Researcher: The binder covers a patch of strands and adjoining loops on a DUF448 domain-containing protein from Chloroflexota.

The target sequence is: MSDVKAKGEAHGCIVCGRLYQLYVVHDSQGRYVGSKVMSAGGKEVKGYGRPLVACERHSKEEIERAVNRVYGKQKEEDD

The starting binder is: SDEDLSREEKKQLAENYVKELTDVNLAEAEREGDEAAKAEVRRKGKRARKRAEKLLEEGKSIEEIIDEVFDIFSQ

Here is the predicted structure of the unmutated complex.
């Protein structure tokens, strides 16, 4: 009955803040499903249950540190 | 997993992604005043729509379809 919801959103690179357009998808219950970058040069950052993006040039370690710096006291949990 | 999505839901997501991606790229070309770029974006949009339809028929996951659509615009 309820449709999945998808919308373009602007998100900043978690490392440097450069803006990218993301296609963000939620299921019919409003839970985050996934996102896909729509701007050149960016890549989605997966595994954190929210729409995250980073510039393609950043290393995996650099991205992980940035995510931890912003969300480091917060575990990925259903609430 | 994407198996929770019906074929109709995958079709809606893919068609909407093509539209959104086309709109984002058109807006970028418009800011640069590049009419040839706008025409190329529209051609890529048509190709992406057809490609998405084919992948849906082949039973591909929504993630695979969206990745291929993005790649068309990244040529």

How do they meet?

Modeller: The binder's first and third helices lie against the target's Tyr23, Lys36 and Met38, with the first also reaching target Val4 and Val25. All structures and binding effects here come from computation, not measurement. Mutations are always in the binder, and each mutant is compared with its parent, the best design so far.

Researcher: What does Asn16→Glu/Glu20→Asp/Phe70→Leu do?

Modeller: Asn16 hydrogen-bonds to target Tyr23, Glu20 rests on target Tyr23 and Met38, and Phe70 covers target Lys36, Val37 and Met38. Predicted affinity falls. No reliable pose emerges, so the new contacts are unknown, but smaller side chains at 20 and 70 may cover Met38 less well.

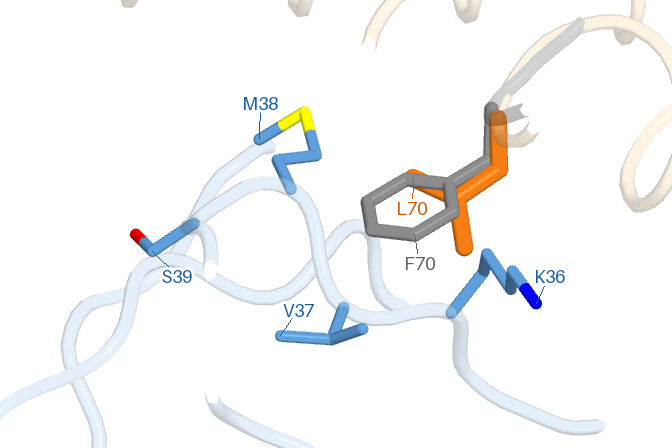
Phe70→Leu is overlaid on the parent's pose, with the old side chain gray, the new one orange, and target Lys36, Val37, Met38 and Ser39 blue. In every panel, a dashed line is a polar contact in that particular model; only those that persist from model to model count as bonds in the text.

Researcher: And Asn16→Leu/Glu20→Asp/Ile66→Ser?

Modeller: All three original residues touch target Tyr23, and Ile66, on the third helix, also meets target Lys36. The calculation disfavors this mutant. Its placement is uncertain, but leucine cannot make asparagine's side-chain hydrogen bond, and serine probably offers too little nonpolar surface.

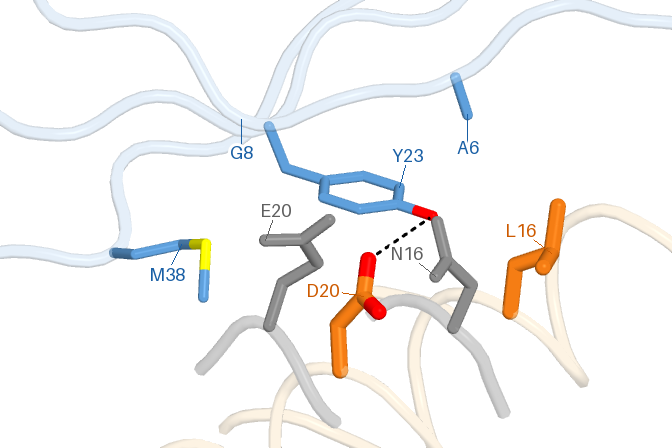
Glu20→Asp and Asn16→Leu are shown with target Ala6, Gly8, Tyr23 and Met38.

Researcher: What about Asp2→Met/Tyr17→Met/Glu40→Arg?

Modeller: Asp2 and Glu40 have no steady partners, whereas Tyr17 lies against target Tyr23, Lys36 and Met38 and hydrogen-bonds to the backbone of target Val37. The mutant is predicted to bind more weakly. It has no dependable pose, though losing tyrosine's ring and hydroxyl is a plausible cause.

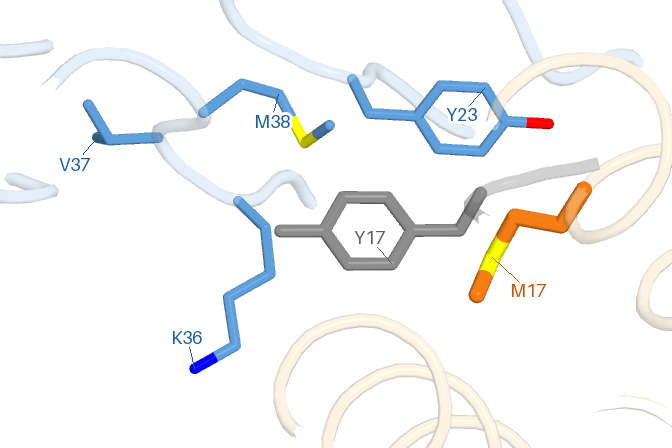
Tyr17→Met is shown with target Tyr23, Lys36, Val37 and Met38.

Researcher: How does Asn16→Glu/Val24→Glu/Ala36→Glu fare?

Modeller: Asn16 bonds to target Tyr23, Val24 touches target Gln21 and Met38, and the binder's Ala36 makes no lasting contact. The modelled interface deteriorates. The geometry is unresolved, but a carboxylate may be costly beside the nonpolar Met38.

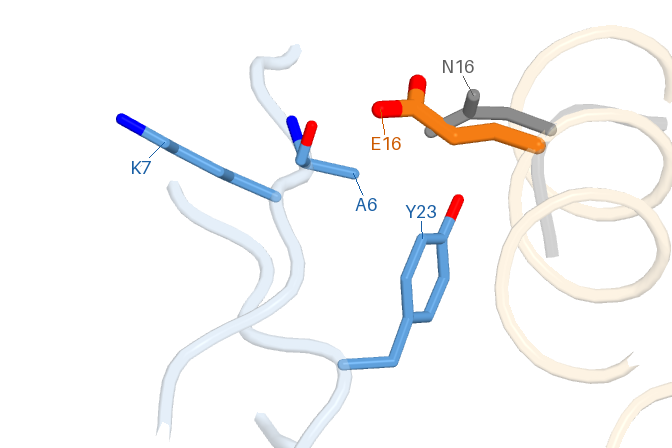
Asn16→Glu is overlaid on the parent's pose near target Ala6, Lys7 and Tyr23.

Researcher: And Tyr17→Asp/Glu20→Ile/Val24→Tyr?

Modeller: The original residues follow one face of the first helix, each touching target Met38. This combination is predicted to weaken binding. No clear pose results; aspartate is probably too short to replace Tyr17's packing or reach the target backbone.

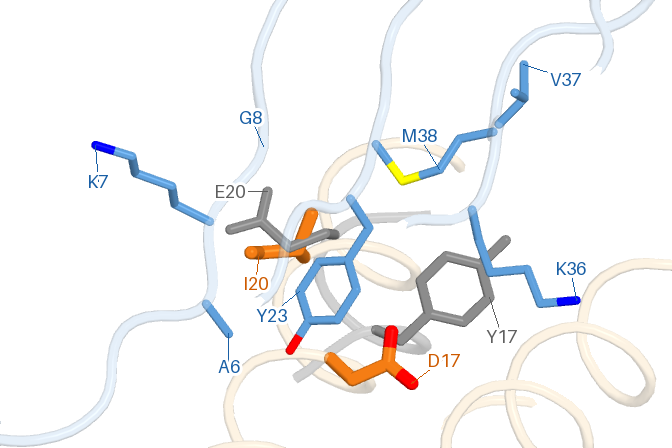
Glu20→Ile and Tyr17→Asp appear with target residues including Tyr23, Lys36 and Met38.

Researcher: What happens with Leu13→Val/Tyr17→Glu/Ile66→Gln?

Modeller: Leu13 nestles against target Val4 and Val25, while Tyr17 and Ile66 share target Tyr23 and Lys36. Predicted affinity drops. The new contacts are uncertain, but each replacement is smaller or more polar, which may thin the hydrophobic interface.

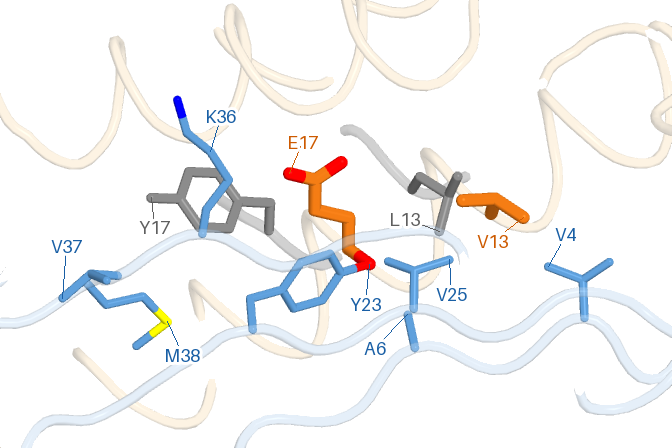
Leu13→Val and Tyr17→Glu appear with target residues including Val4, Tyr23, Val25 and Lys36.

Researcher: And Glu9→Asp/Leu13→Phe/Glu20→Leu?

Modeller: Glu9 and Leu13 both meet target Val4, and Glu20 lies along target Tyr23 and Met38. The mutant is disfavored by the calculation and cannot be placed reliably. Phenylalanine might crowd the space leucine fills, despite being hydrophobic too.

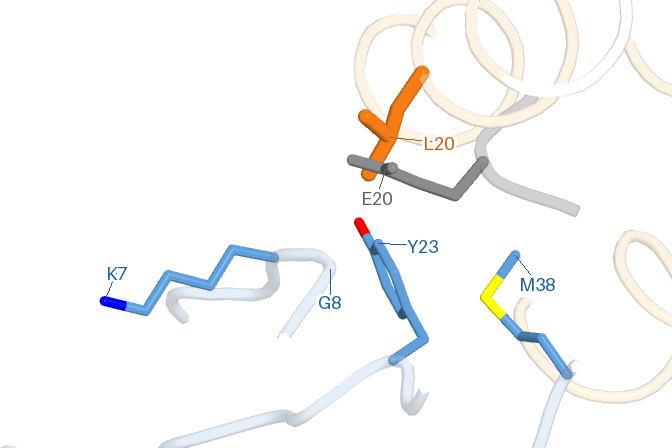
Glu20→Leu is shown with target Lys7, Gly8, Tyr23 and Met38.

Researcher: What of Leu21→Lys/Glu63→Asp/Phe70→Tyr?

Modeller: Leu21 and Phe70 both contact target Met38, while Glu63 grazes target Lys46. Weaker binding is predicted. Without a settled pose the cause is unclear, though lysine at 21 would put a charge where leucine offers Met38 a nonpolar partner.

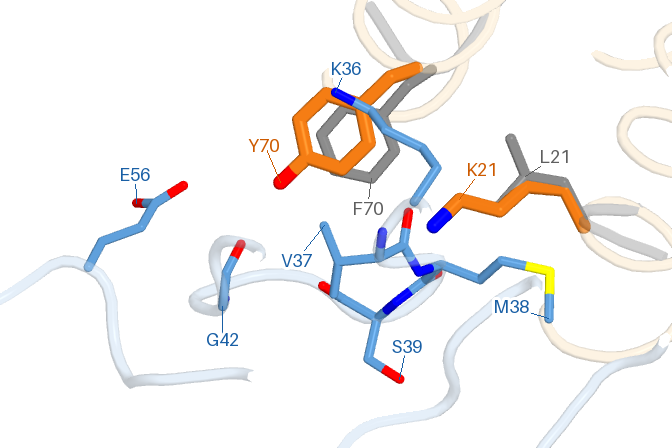
Phe70→Tyr and Leu21→Lys are overlaid on the parent's pose near target Lys36, Val37, Met38 and Ser39.

Researcher: How about Glu9→Leu/Glu20→Asp/Phe70→Met?

Modeller: Glu9 leans on target Val4, and Glu20 and Phe70 on target Met38. The modelled interface deteriorates, leaving no trustworthy arrangement. Flexible methionine may be a poor substitute for a flat ring against the target strand.

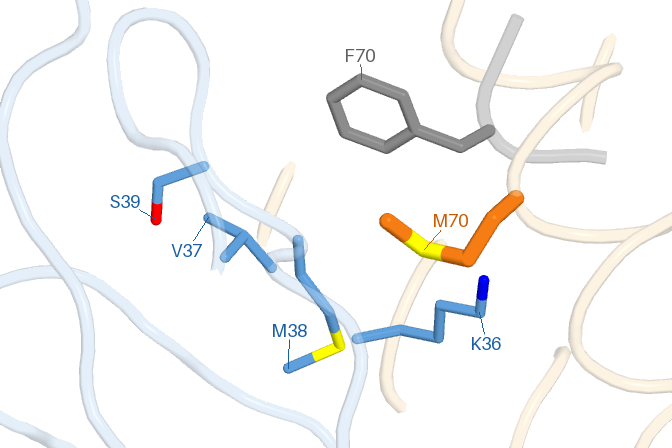
Phe70→Met is shown with target Lys36, Val37, Met38 and Ser39.

Researcher: And Glu9→Asp/Glu20→Ile/Phe70→His, at the same positions?

Modeller: The same contacts with target Val4 and Met38 are involved. Predicted affinity falls, and the binding geometry is uncertain. Histidine keeps a ring but is smaller and more polar, and branched isoleucine may suit the helix less than glutamate.

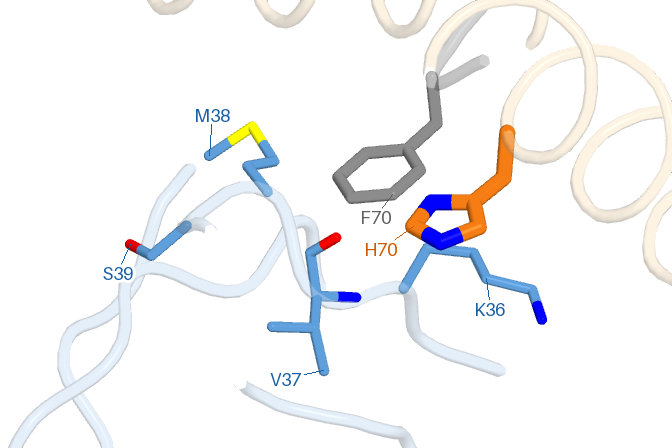
Phe70→His is shown with target Lys36, Val37, Met38 and Ser39.

Researcher: What does Glu9→Phe/Asn16→Phe/Ile66→Phe do?

Modeller: Glu9 touches target Val4, while Asn16 and Ile66 meet target Tyr23. The calculation disfavors the set and gives no firm pose. The rings may be too bulky, and phenylalanine lacks Asn16's hydrogen-bonding amide.

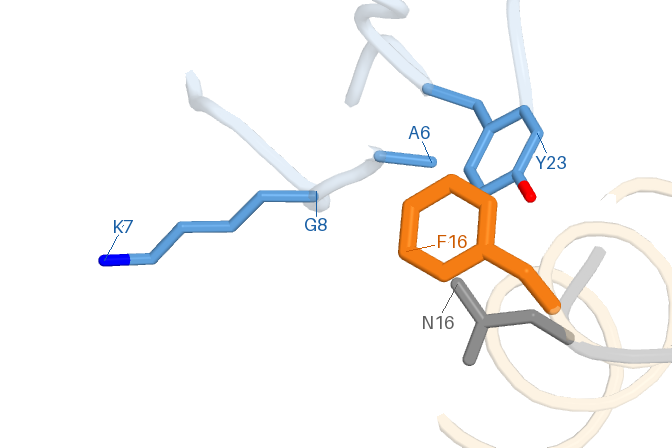
Asn16→Phe is overlaid on the parent's pose near target Ala6, Lys7, Gly8 and Tyr23.

Researcher: And Asn16→Met/Tyr17→Ile/Lys19→Ala?

Modeller: Asn16 hydrogen-bonds to target Tyr23 and Tyr17 to target Val37; Lys19 has no regular partner. This mutant is predicted to bind more weakly. Its contacts are unresolved, but nonpolar replacements would presumably forfeit those bonds.

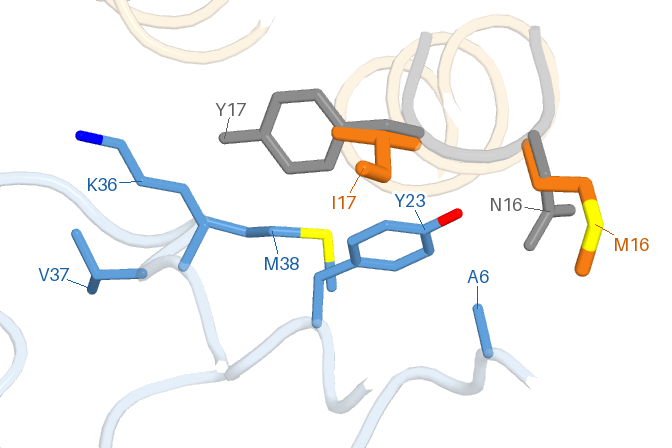
Tyr17→Ile and Asn16→Met are overlaid on the parent's pose near target Ala6, Tyr23, Val37 and Met38.

Researcher: How does Glu20→Thr/Asn25→Asp/Asp67→Tyr compare?

Modeller: Glu20 contacts target Tyr23 and Met38, Asn25 has no stable contact, and Asp67 forms a salt bridge with target Lys36. Predicted affinity declines. No convincing pose emerges, but removing the negative charge beside that lysine could contribute.

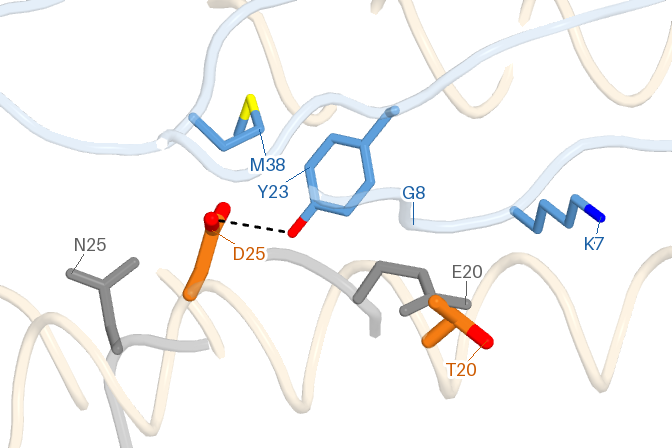
Glu20→Thr and Asn25→Asp appear with target Lys7, Gly8, Tyr23 and Met38.

Researcher: What about Leu5→Gln/Leu13→Phe/Phe70→Asp?

Modeller: Leu5 brushes target Val4, Leu13 sits against target Val4 and Val25, and Phe70 spans target Lys36 to Met38. The mutations are predicted to weaken binding. The pose is in doubt, though aspartate at 70 would probably leave nonpolar surface uncovered.

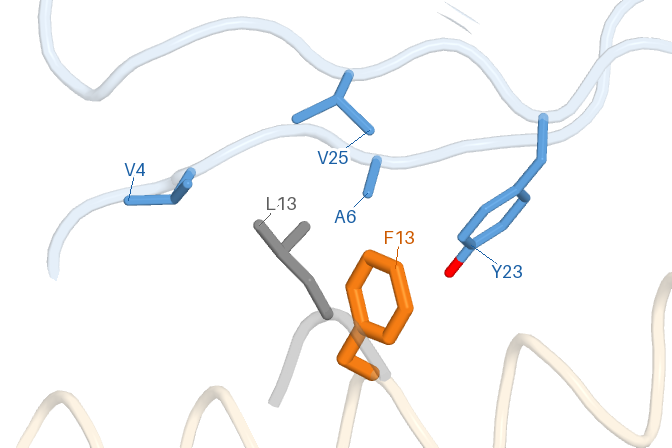
Leu13→Phe is shown with target Val4, Ala6, Tyr23 and Val25.

Researcher: And Val24→Met/Glu63→Asp/Ile66→Leu?

Modeller: Val24 touches target Gln21 and Met38, Glu63 grazes target Lys46, and Ile66 meets target Tyr23 and Lys36. Predicted affinity rises sharply, and this mutant becomes the parent.

Each new residue keeps its predecessor's partners. Elsewhere, binder Phe70 gains contact with target Ser39, while binder Asn16 and Glu20 stop packing against target Tyr23. Those shifts hardly explain so large a gain. Methionine and leucine generally suit helices better than valine and isoleucine, which branch close to the backbone, and they may fit this surface more comfortably. Still, no single mutation can be credited.

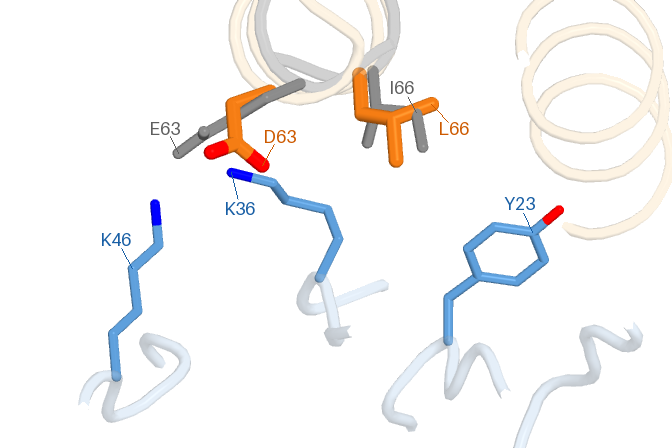
Ile66→Leu and Glu63→Asp appear with target Tyr23, Lys36 and Lys46.

Researcher: What does Asn16→Met/Leu21→Gln/Phe70→Lys do to this parent?

Modeller: Here Asn16 hydrogen-bonds to target Tyr23 and the backbone of target Ala6. Leu21 touches target Met38, and Phe70 covers target Val37 to Ser39. The modelled interface deteriorates severely, with no reliable pose. Likely causes are the lost amide and the arrival of polar or charged groups around Met38.

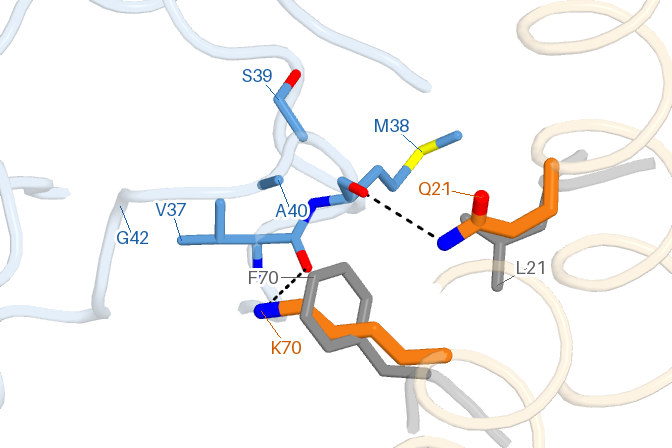
Phe70→Lys and Leu21→Gln appear with target residues including Val37, Met38 and Ser39.

Researcher: And Asp2→Met/Gln12→Arg/Phe70→Tyr?

Modeller: Asp2, in the opening loop, and Gln12, in the first helix, lack steady partners; Phe70 lies over target Val37, Met38 and Ser39. The mutant is predicted to bind more tightly and becomes the parent.

Met2 settles against target Val25, Val33 and Gly34, forming a backbone-to-backbone hydrogen bond with Val33. Arg12 only skims the target's first residues, and Tyr70 retains target Met38. Binder Ser1 gains a hydrogen bond to target Asp79, Leu5 packs against target Val4, and Asp63 gains a salt bridge with target Lys36, although Leu66 loses target Tyr23.

Methionine plausibly anchors the loop on a hydrophobic patch. However, Asp2→Met and Phe70→Tyr each appear in an earlier disfavored mutant, so the accompanying residues seem to matter.

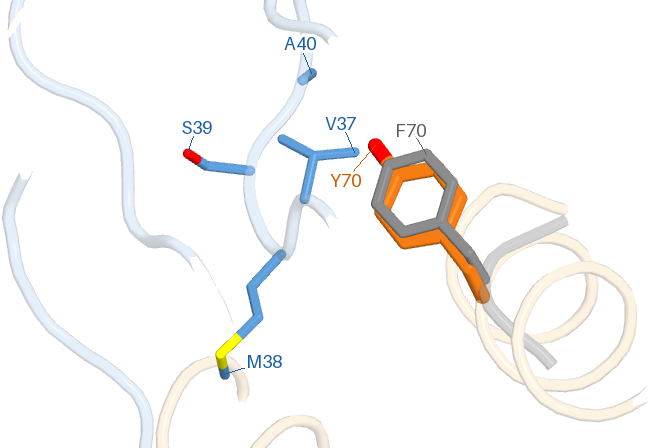
Phe70→Tyr is shown with target Val37, Met38, Ser39 and Ala40.

Researcher: How does Ser1→Arg/Met2→Asn/Glu8→Leu fare?

Modeller: Ser1 bonds to target Asp79, Met2 covers target Val25, Val33 and Gly34, and Glu8 has no consistent contact. The calculation disfavors this mutant, so the parent stays.

Arg1 only brushes target Val33 and Asp79, Asn2 scarcely reaches Val33, and Leu8 finds no steady partner. Binder Asp63 loses its salt bridges to target Lys36 and Lys46. Binder Tyr17, Leu66 and Tyr70 gain packing on target Met38, Tyr23 and Lys36 respectively, apparently too little to compensate. This fits the idea that the loop needs a nonpolar anchor.

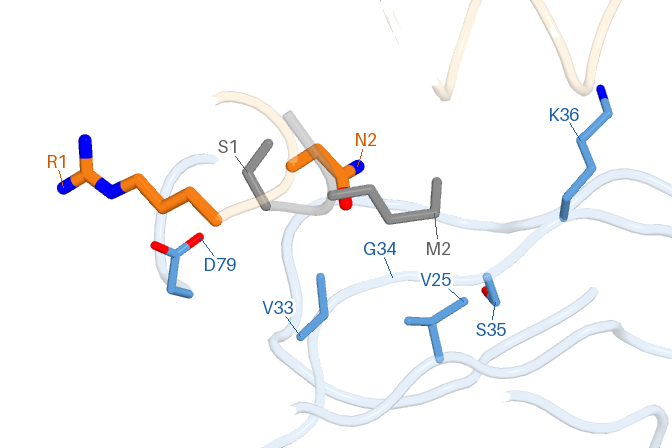
Met2→Asn and Ser1→Arg appear with target residues including Val25, Val33, Gly34 and Asp79.

Researcher: And Ser1→Thr/Tyr17→Glu/Leu21→Phe?

Modeller: Ser1 contacts target Asp79 and Leu21 target Met38. Tyr17 rests on target Tyr23 and Lys36, with hydrogen bonds to Tyr23 and the backbone of target Val37. Predicted affinity falls steeply, and the binder cannot be placed with confidence. Trading a central aromatic ring for a charge is a likely cause, though phenylalanine might also crowd Met38.

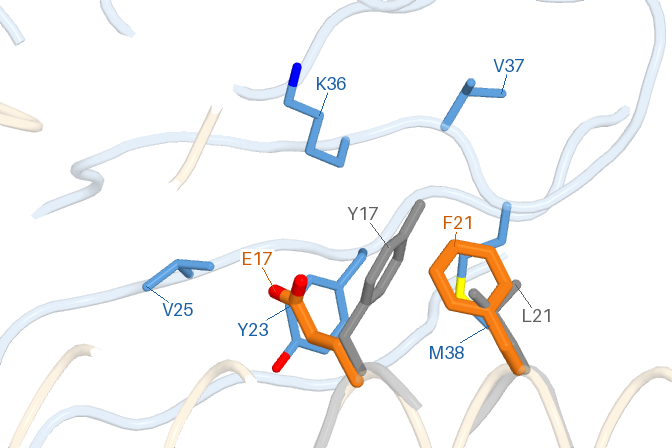
Tyr17→Glu and Leu21→Phe are overlaid on the parent's pose near target Tyr23, Lys36, Val37 and Met38.

Researcher: Which design comes out best overall?

Modeller: The one carrying Val24→Met/Glu63→Asp/Ile66→Leu together with Asp2→Met/Gln12→Arg/Phe70→Tyr. It is predicted to bind far more tightly than the start, with a confidently modelled interface.

Its sequence is: SMEDLSREEKKRLAENYVKELTDMNLAEAEREGDEAAKAEVRRKGKRARKRAEKLLEEGKSIDEILDEVYDIFSQ

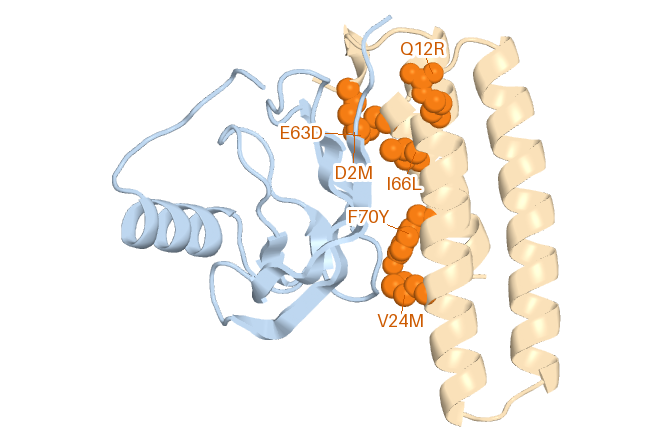
The final complex shows the target in pale blue and the binder in pale orange, with side chains that differ from the start as orange spheres.

Researcher: What does this target want from a binder?

Modeller: The predictions favor a nonpolar core edged by polar contacts. On the binder's first helix, that means Leu13 against target Val4 and Val25, Asn16 bonding to target Ala6 and Tyr23, and Tyr17 combining ring packing with a bond to target Val37. Glu20 reaches target Lys7 and Gly8. Around target Met38, they favor hydrophobic Leu21 and Met24 and a phenylalanine or tyrosine ring at 70.

Target Lys36 is best served by Leu66 along its side chain and acidic Asp63 and Asp67 near its charge. In the binder's loop, nonpolar Met2 extends the interface to target Val25 and Val33.

The calculation disfavors mutants that replace Leu13, Asn16, Tyr17 or Glu20, put charges at 21, 24 or 70, or make 66 polar or aromatic. Because the mutations all come in groups, these preferences for individual positions remain inferences.